Engineer: The target is bacterial peptide deformylase: MATLDIKFLPDPILRRKARPVSRVDARIQRLLDDMLETMYASNGVGLAAPQVGISQRLIVLDIGDGPIRVVNPRLTFLGDEEELATEGCLSVPGVVGDVWRSLRILVRGLDENGRSLKLQAEGFLARAFQHEVDHLDGVLFVDKASDVRPITTEEAPEEDLEEGAPLDQTARSA

The starting nanobody, numbered sequentially along its chain, is: QVQLQESGGGLVQAGGSLRLSCAASGSLFDDDIVGWYRQAPGKQREFVAISIAKATVYAGSVKGRFTISRDNAKNTVYLQMNSLEPEDTAVYYCNVETYNGEYWGQGTQVTVSA

In silico complex, binder last:
Amino acid sequence: MATLDIKFLPDPILRRKARPVSRVDARIQRLLDDMLETMYASNGVGLAAPQVGISQRLIVLDIGDGPIRVVNPRLTFLGDEEELATEGCLSVPGVVGDVWRSLRILVRGLDENGRSLKLQAEGFLARAFQHEVDHLDGVLFVDKASDVRPITTEEAPEEDLEEGAPLDQTARSA
Amino acid sequence: QVQLQESGGGLVQAGGSLRLSCAASGSLFDDDIVGWYRQAPGKQREFVAISIAKATVYAGSVKGRFTISRDNAKNTVYLQMNSLEPEDTAVYYCNVETYNGEYWGQGTQVTVSA
């Protein structure tokens, strides 16, 4: 496994719609593993392939319960409930903002073995999925956020705030 | 390569307004990060305002008084400064971050008299 180079605004790859993967083969499995290593090295809770220069529909997440790998993710919103919370992004360093997200979602896609994946997510996990899937459509949190502001020492060191949003931790130090 | 030229600085009384302009020699795109920084004598350069995607971000000391904007058709970035205070006295620098690099202007002096 190897870490990949992170892409930052204004890199145009962050605005492209990523292409679906036709097969989960050994190349895709290595990309997913490299993305996880990159996510962990950056102290992040999620990463989408465009953030590492790969315009394919791949995401990885780990909110503390172990890694999740999804190929060709699709989300369905379950109900109308939303929650506002602070988000940041490795690819938009130095700022955070408050983003409304659906509280509960259904995630469909393929796992790392190419098998169907169906997962209900809520709360922080649901937020993380929505944040990462937005990257696959060229959407960044700053497109949706209110109160976009510089990262402060108060915001950077708070464990719950940093863990409560689908952020990679290094976006706050750029 | 982008060259930046600030204008619109000068002397103004406290409570007054100024509008700074920053002309870019090349095209500005919506995703380019544009901003204003300032440096008072004997102090470090500090963040004032940036425009990033659809968002604007302000230093706490200027929020509500200053407005960053841009006109990509004219390749120009603006800083509208209202309710100016003597503490706003500084050289103001334009900054543009593009895919190809980060660029700074030479600065324009703003002096706010009591």

Analyst: Every structure and outcome here is a computed prediction about the binding interface, not a measurement.

Engineer: The first step changes the binder's alanine 53 to valine, in CDR2. Ala53 only grazes the target's Arg15, Val142 and Asp143. Would the variant be predicted to bind less well than the start?

Analyst: No, better, so the replacement stays. Val53 rests against the target's Val142, and its extra methyl groups probably fill space beside that hydrophobic helix residue. The gain comes despite the binder's Ile52 leaving the target's Val92, and its Lys63 losing a salt bridge to the target's Asp147.

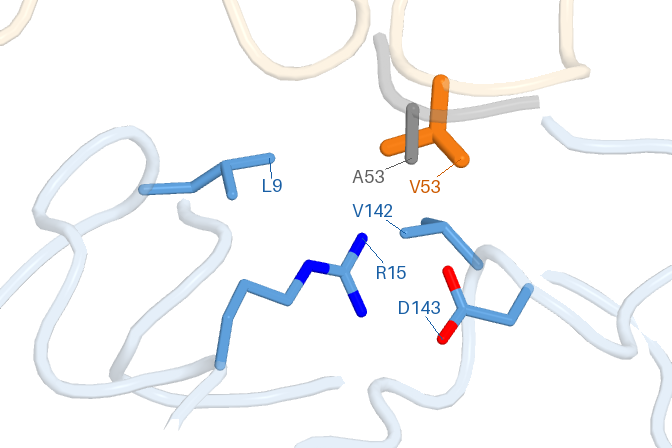
Alanine 53 to valine, with the old side chain gray, the new one orange, and the target's Leu9, Arg15, Val142 and Asp143 blue. These views use one predicted model apiece and draw its polar contacts as dashes; the text goes by what most predictions agree on, which may be fewer bonds.

Engineer: Next come threonine 56 to serine in CDR2 and asparagine 100 to proline in CDR3. Thr56 brushes the target's Val148, while Asn100 has no consistent contact. Is the predicted effect enhancing, neutral or detrimental?

Analyst: Enhancing, and both carry forward. The contacts are essentially unchanged and don't explain it. Proline might stiffen CDR3, but neither replacement can be credited alone.

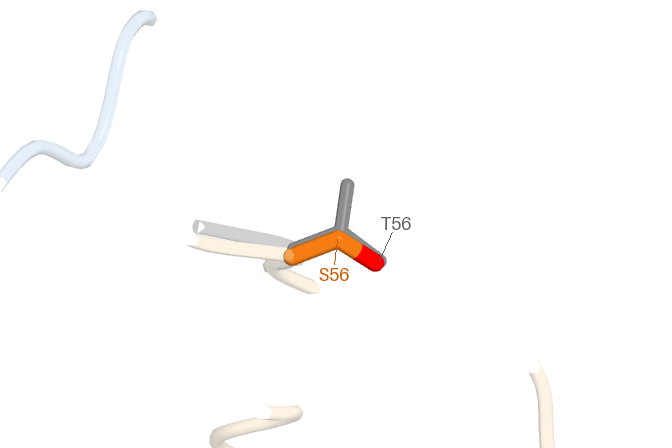
Threonine 56 to serine, with no target residue near enough to draw.

Engineer: In CDR2, Val57 lies against the target's Val95, Val148, Arg149 and Pro150. How would you characterise the modelled effect of valine 57 to tryptophan?

Analyst: Strongly unfavourable, so Val57 stays. No reliable binding arrangement emerges, leaving no new contacts to read. A bulky indole probably cannot fit where valine nestles against these loops.

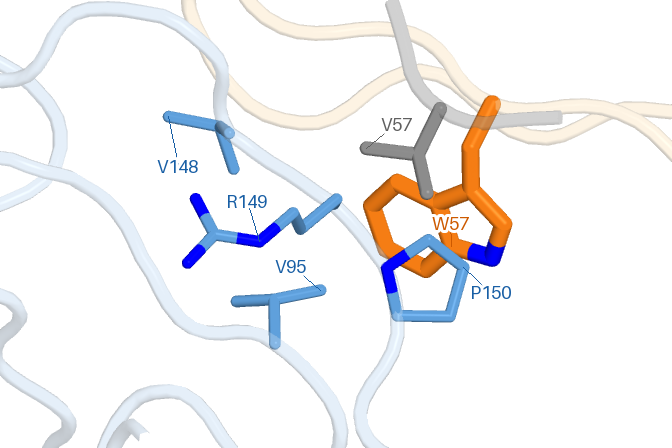
Valine 57 to tryptophan, with the target's Val95, Val148, Arg149 and Pro150.

Engineer: Glu97, in CDR3, lightly touches the target's Leu9 and Pro10. Against the best design so far, is glutamate 97 to aspartate predicted as better, worse or a tie?

Analyst: Worse, and it is dropped. Asp97 keeps no regular contact, and the nanobody sits differently. The charge is the same, so the shorter reach may be responsible.

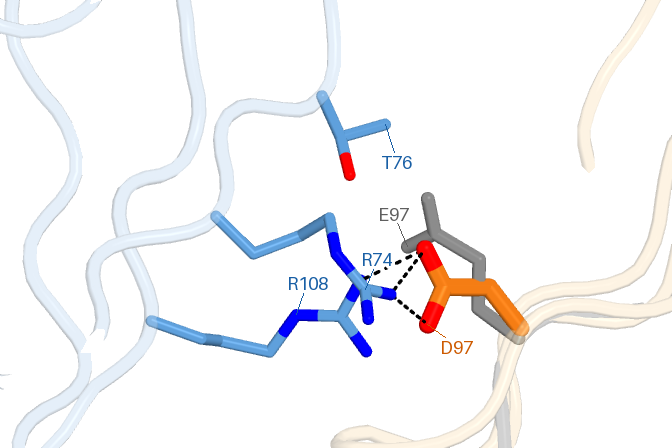
Glutamate 97 to aspartate, with the old binder overlaid on the new pose near the target's Arg74, Thr76 and Arg108.

Engineer: Asp32, in CDR1, just skims the target's Pro10. Does aspartate 32 to asparagine send predicted binding up, down or leave it flat?

Analyst: Sharply down, so Asp32 remains. Asn32 still skims Pro10, but the binder changes position. That faint contact cannot account for the loss; the carboxylate may help shape CDR1.

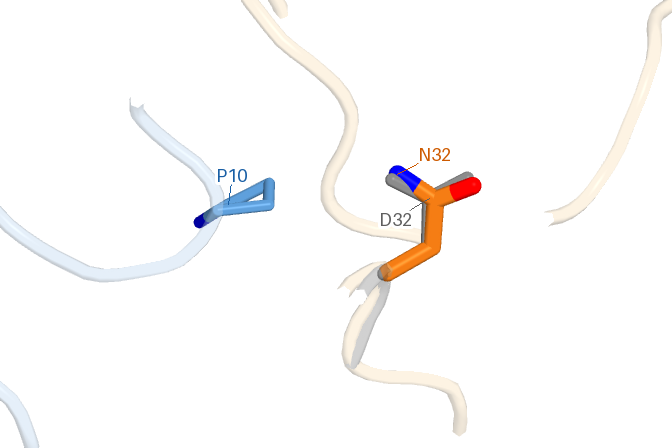
Aspartate 32 to asparagine, with the old binder overlaid on the new pose beside the target's Pro10.

Engineer: Back to Glu97, at the fringe of the target's Leu9 and Pro10. Would glutamate 97 to arginine be expected to bind less well than the best design so far?

Analyst: No, better, and Arg97 is adopted. It settles against Pro10, plausibly because its long side chain reaches the ring. That fits the shorter aspartate doing poorly. The charge reversal could also matter, though no new salt bridge appears.

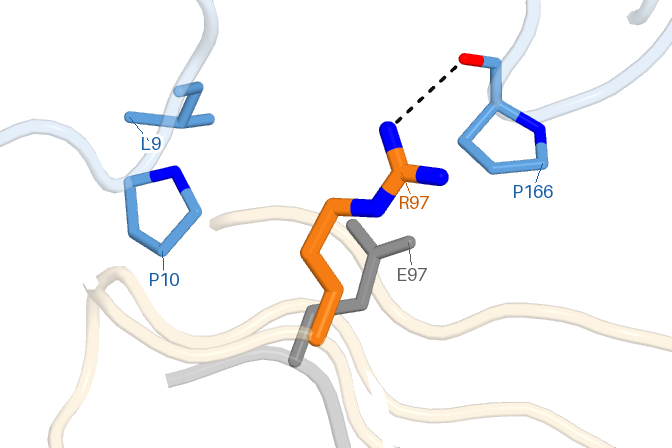
Glutamate 97 to arginine, with the target's Leu9, Pro10 and Pro166.

Engineer: Val34, in CDR1, has no lasting contact with the target. How do you classify the predicted effect of valine 34 to leucine?

Analyst: Neutral, so valine is retained. Leu34 doesn't engage the target either, and the nanobody apparently accommodates the extra carbon.

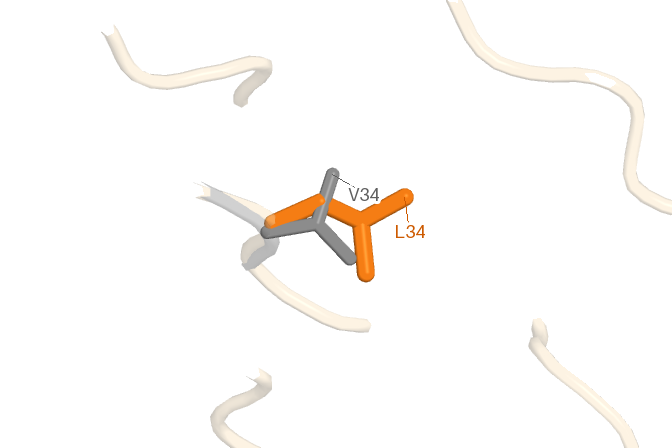
Valine 34 to leucine, with no target residue close enough to show.

Engineer: Its neighbour Ile33 presses against the target's Leu9. What does isoleucine 33 to methionine do to modelled binding?

Analyst: Binding suffers, so Ile33 stays. Met33 still meets Leu9, but the nanobody is repositioned. Compact, branched isoleucine may seat that leucine better than a longer, flexible chain.

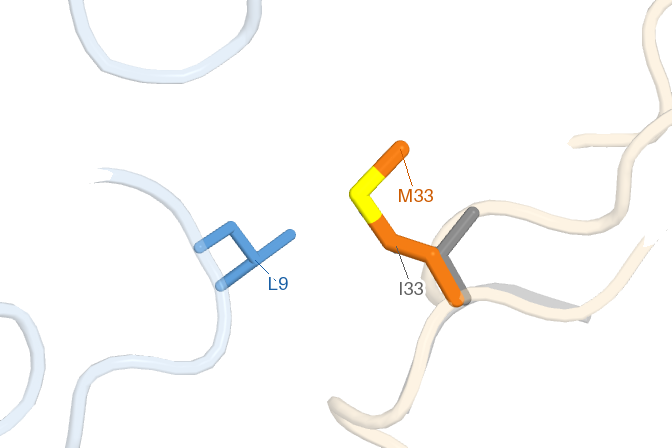
Isoleucine 33 to methionine, beside the target's Leu9.

Engineer: Tyr58, in CDR2, makes glancing contact with the target's Pro150. Is tyrosine 58 to asparagine better, worse or a tie in the predictions?

Analyst: Worse, and it is set aside. The glancing contact survives while the binding position changes. The contacts give no clear reason, but the aromatic ring might support the binder's own structure.

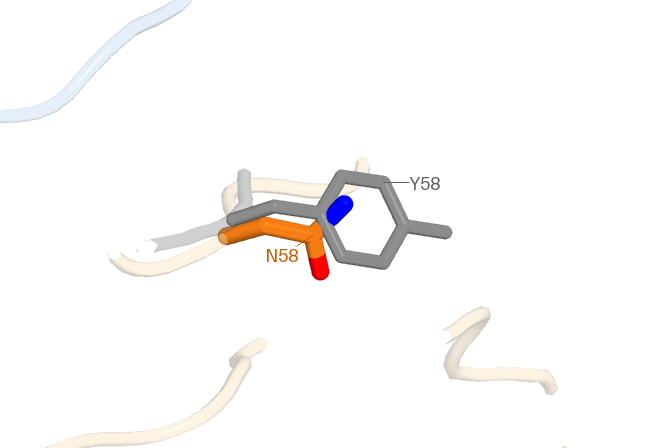
Tyrosine 58 to asparagine, with no target residue within drawing range.

Engineer: Now aspartate 31 to asparagine in CDR1, with isoleucine 50 to leucine in CDR2. Asp31 lies against the target's Leu9 and Arg15, forming a salt bridge with the arginine, while Ile50 grazes the target's Val95. Is predicted binding up, down or flat?

Analyst: Down, so neither is kept. Asn31 touches and hydrogen-bonds to Arg15, but the salt bridge and Leu9 contact are gone. Leu50 still grazes Val95, the binder moves, and its Arg97 leaves the target's Pro10. Losing the charge pair is a plausible cause, though Leu50 may contribute.

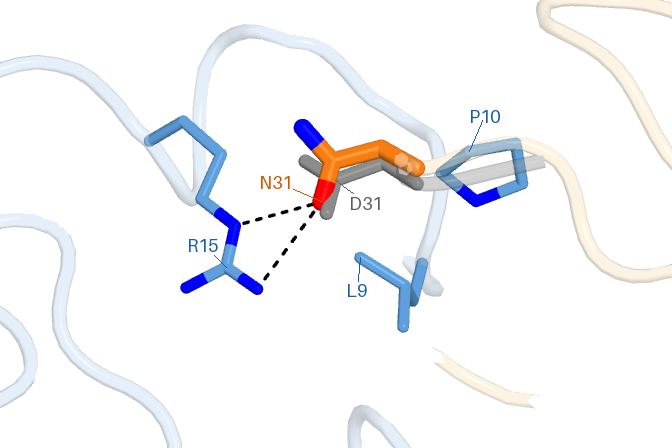
Aspartate 31 to asparagine, with the target's Leu9, Pro10 and Arg15.

Engineer: Ile52, in CDR2, also rests on the target's Leu9. Would isoleucine 52 to leucine weaken predicted binding?

Analyst: Yes, so Ile52 remains. Leu52 trades Leu9 for the target's Val92 and Val95 as the nanobody resettles, and the binder's framework Phe47 meets the target's Leu167. These new contacts apparently don't compensate, suggesting that branching matters even between side chains of equal size.

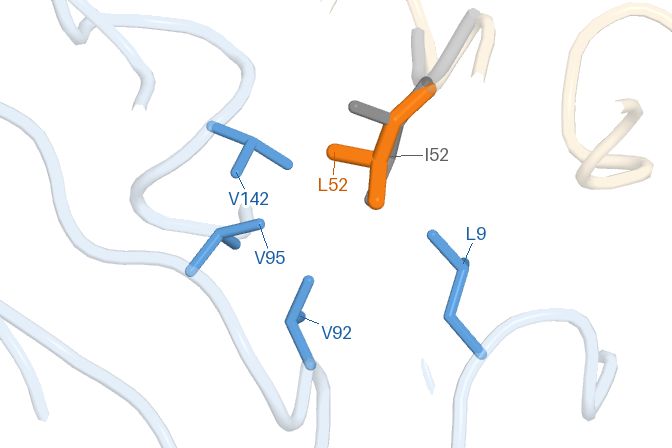
Isoleucine 52 to leucine, with the target's Leu9, Val92, Val95 and Val142.

Engineer: Returning to Ile33, which sits against the target's Leu9, is isoleucine 33 to phenylalanine modelled as enhancing, neutral or detrimental?

Analyst: Highly detrimental, and it is discarded. Phe33 contacts both Leu9 and Pro10. The binder's Asp31 also reaches Pro10, while its Arg97 loses that contact. The ring may crowd the site; with the methionine result, this suggests that shape matters as well as hydrophobicity.

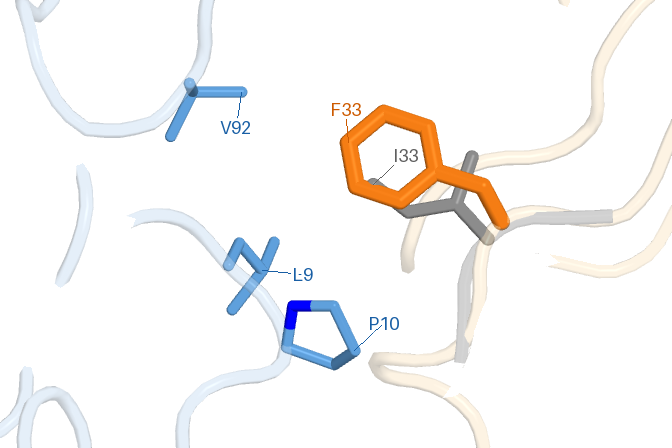
Isoleucine 33 to phenylalanine, with the target's Leu9, Pro10 and Val92.

Engineer: Tyr99, in CDR3, lies along the target's Pro10, Asp11 and Pro12. Characterise the predicted effect of tyrosine 99 to histidine.

Analyst: Neutral, so Tyr99 is kept. His99 covers the same residues, probably because either flat ring suits this proline-rich stretch. The binder's Arg97 comes off Pro10 without an evident net cost.

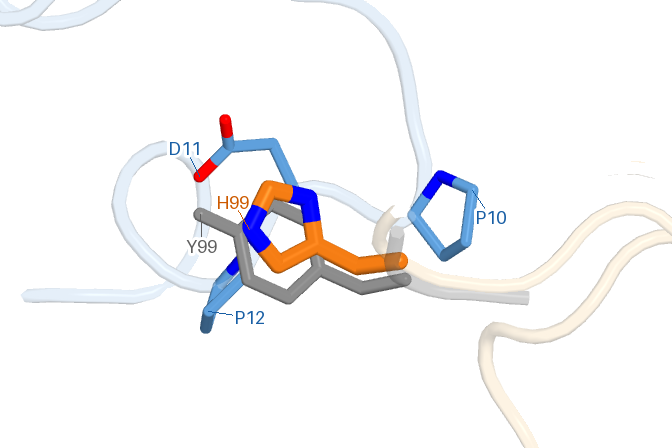
Tyrosine 99 to histidine, with the target's Pro10, Asp11 and Pro12.

Engineer: This step pairs aspartate 31 to valine with isoleucine 50 to leucine. Asp31 touches the target's Leu9 and forms the salt bridge to Arg15, and Ile50 brushes Val95. Is the prediction better, worse or a tie?

Analyst: Far worse, so both are dropped. Val31 holds no consistent contact, Leu50 brushes the target's Leu167 instead, and the binder's Asp32 meets Leu9. The earlier pair also had Leu50, so the steeper fall points to position 31. Valine cannot offer Arg15 even the hydrogen bond that asparagine does.

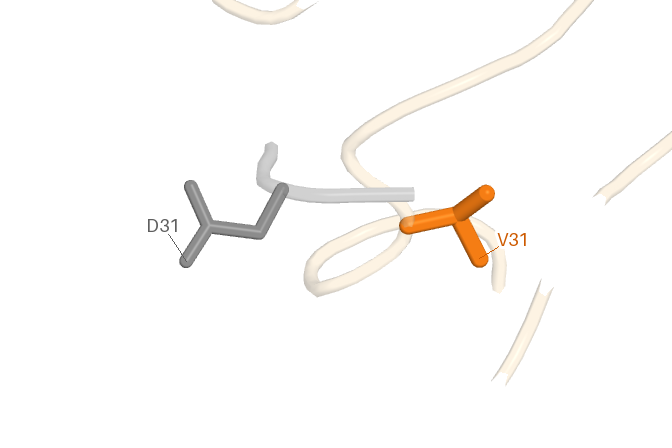
Aspartate 31 to valine, with the old binder overlaid on the new pose and no target residue near enough to draw.

Engineer: Val53 sits against the target's Val142. Does reverting valine 53 to alanine move computed binding up, down or not at all?

Analyst: Down, so valine stays. Ala53 does contact Val142 here, but presumably buries less of it. The binder's Lys63 regains its salt bridge to Asp147, and Arg97 loses Pro10. As in the first step, valine does better even without that bridge.

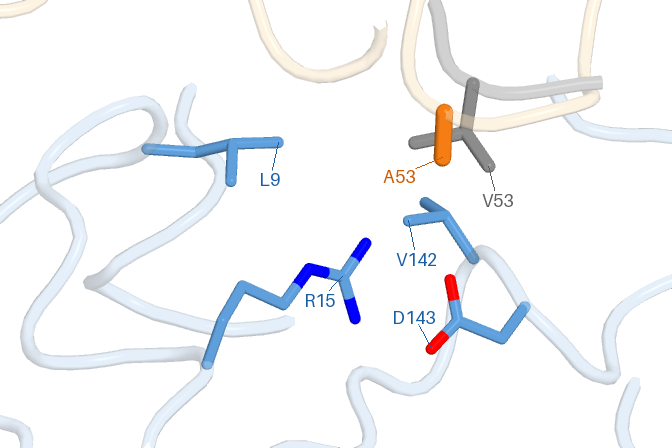
Valine 53 to alanine, with the target's Leu9, Arg15, Val142 and Asp143.

Engineer: Tyr58 only skims the target's Pro150. Would tyrosine 58 to phenylalanine be predicted to bind less well than the best design so far?

Analyst: No, about as well, and tyrosine is retained. Phe58 skims Pro150 too, though Arg97 again lets go of the target's Pro10. Set beside asparagine, this suggests that the ring matters and the hydroxyl is dispensable.

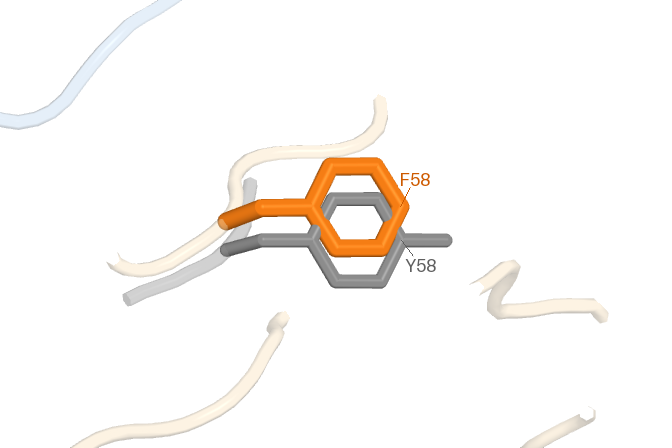
Tyrosine 58 to phenylalanine, with no target residue close enough to appear.

Engineer: Take isoleucine 50 to tyrosine with tyrosine 99 to arginine. Ile50 grazes the target's Val95, and Tyr99 covers Pro10, Asp11 and Pro12. How do you classify the predicted effect?

Analyst: Severely detrimental, so neither is kept. The modelling finds no trustworthy arrangement for the complex. Tyr50 may be too bulky, or Arg99 a poor substitute for a ring, but their effects cannot be separated.

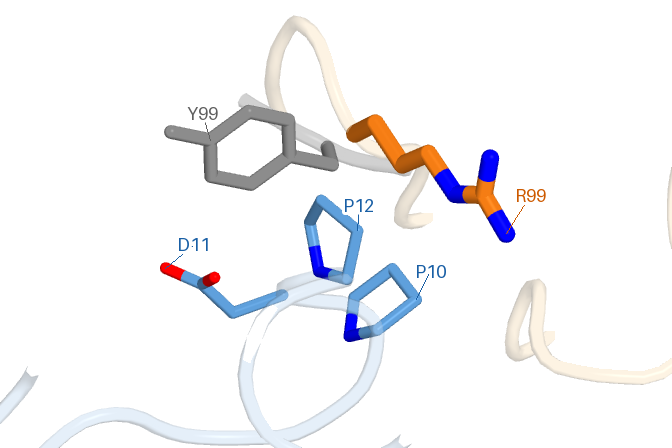
Tyrosine 99 to arginine, with the target's Pro10, Asp11 and Pro12.

Engineer: Which design is best overall?

Analyst: The one combining alanine 53 to valine, threonine 56 to serine, asparagine 100 to proline and glutamate 97 to arginine. It has a confidently modelled interface and is predicted to bind far better than the start.

Its sequence is: QVQLQESGGGLVQAGGSLRLSCAASGSLFDDDIVGWYRQAPGKQREFVAISIVKASVYAGSVKGRFTISRDNAKNTVYLQMNSLEPEDTAVYYCNVRTYPGEYWGQGTQVTVSA

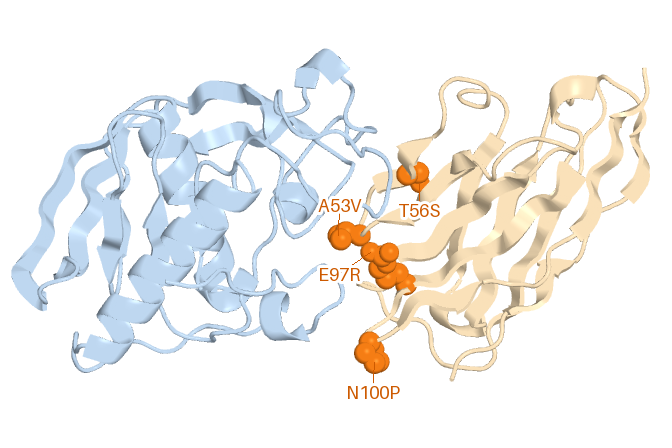
The whole final complex, with the target pale blue, the binder pale orange and side chains that differ from the start as orange spheres.

Engineer: What does this target want from a binder?

Analyst: The predictions favour a close fit around the target's Leu9 to Arg15 stretch. The binder's Ile33 and Ile52 meet Leu9, while Asp31 also touches it and offers a negative charge to Arg15. Position 97 does best with arginine's long side chain, although its Pro10 contact comes and goes. Position 99 suits a flat ring, tyrosine or histidine, over Pro10, Asp11 and Pro12.

Further along the target, they favour small hydrophobic side chains: the binder's Val53 against Val142, Ala55 against Val148, and Val57 against Val148, Arg149 and Pro150. Ser56 and Pro100 help as a pair. Asp32 and an aromatic ring at 58 are worth keeping despite their faint contacts.

They disfavour bulky rings at 33 or 57, methionine at 33, leucine at 52, alanine at 53 and aspartate at 97. Removing the charge at 31 also looks risky, though that appears only alongside a replacement at 50.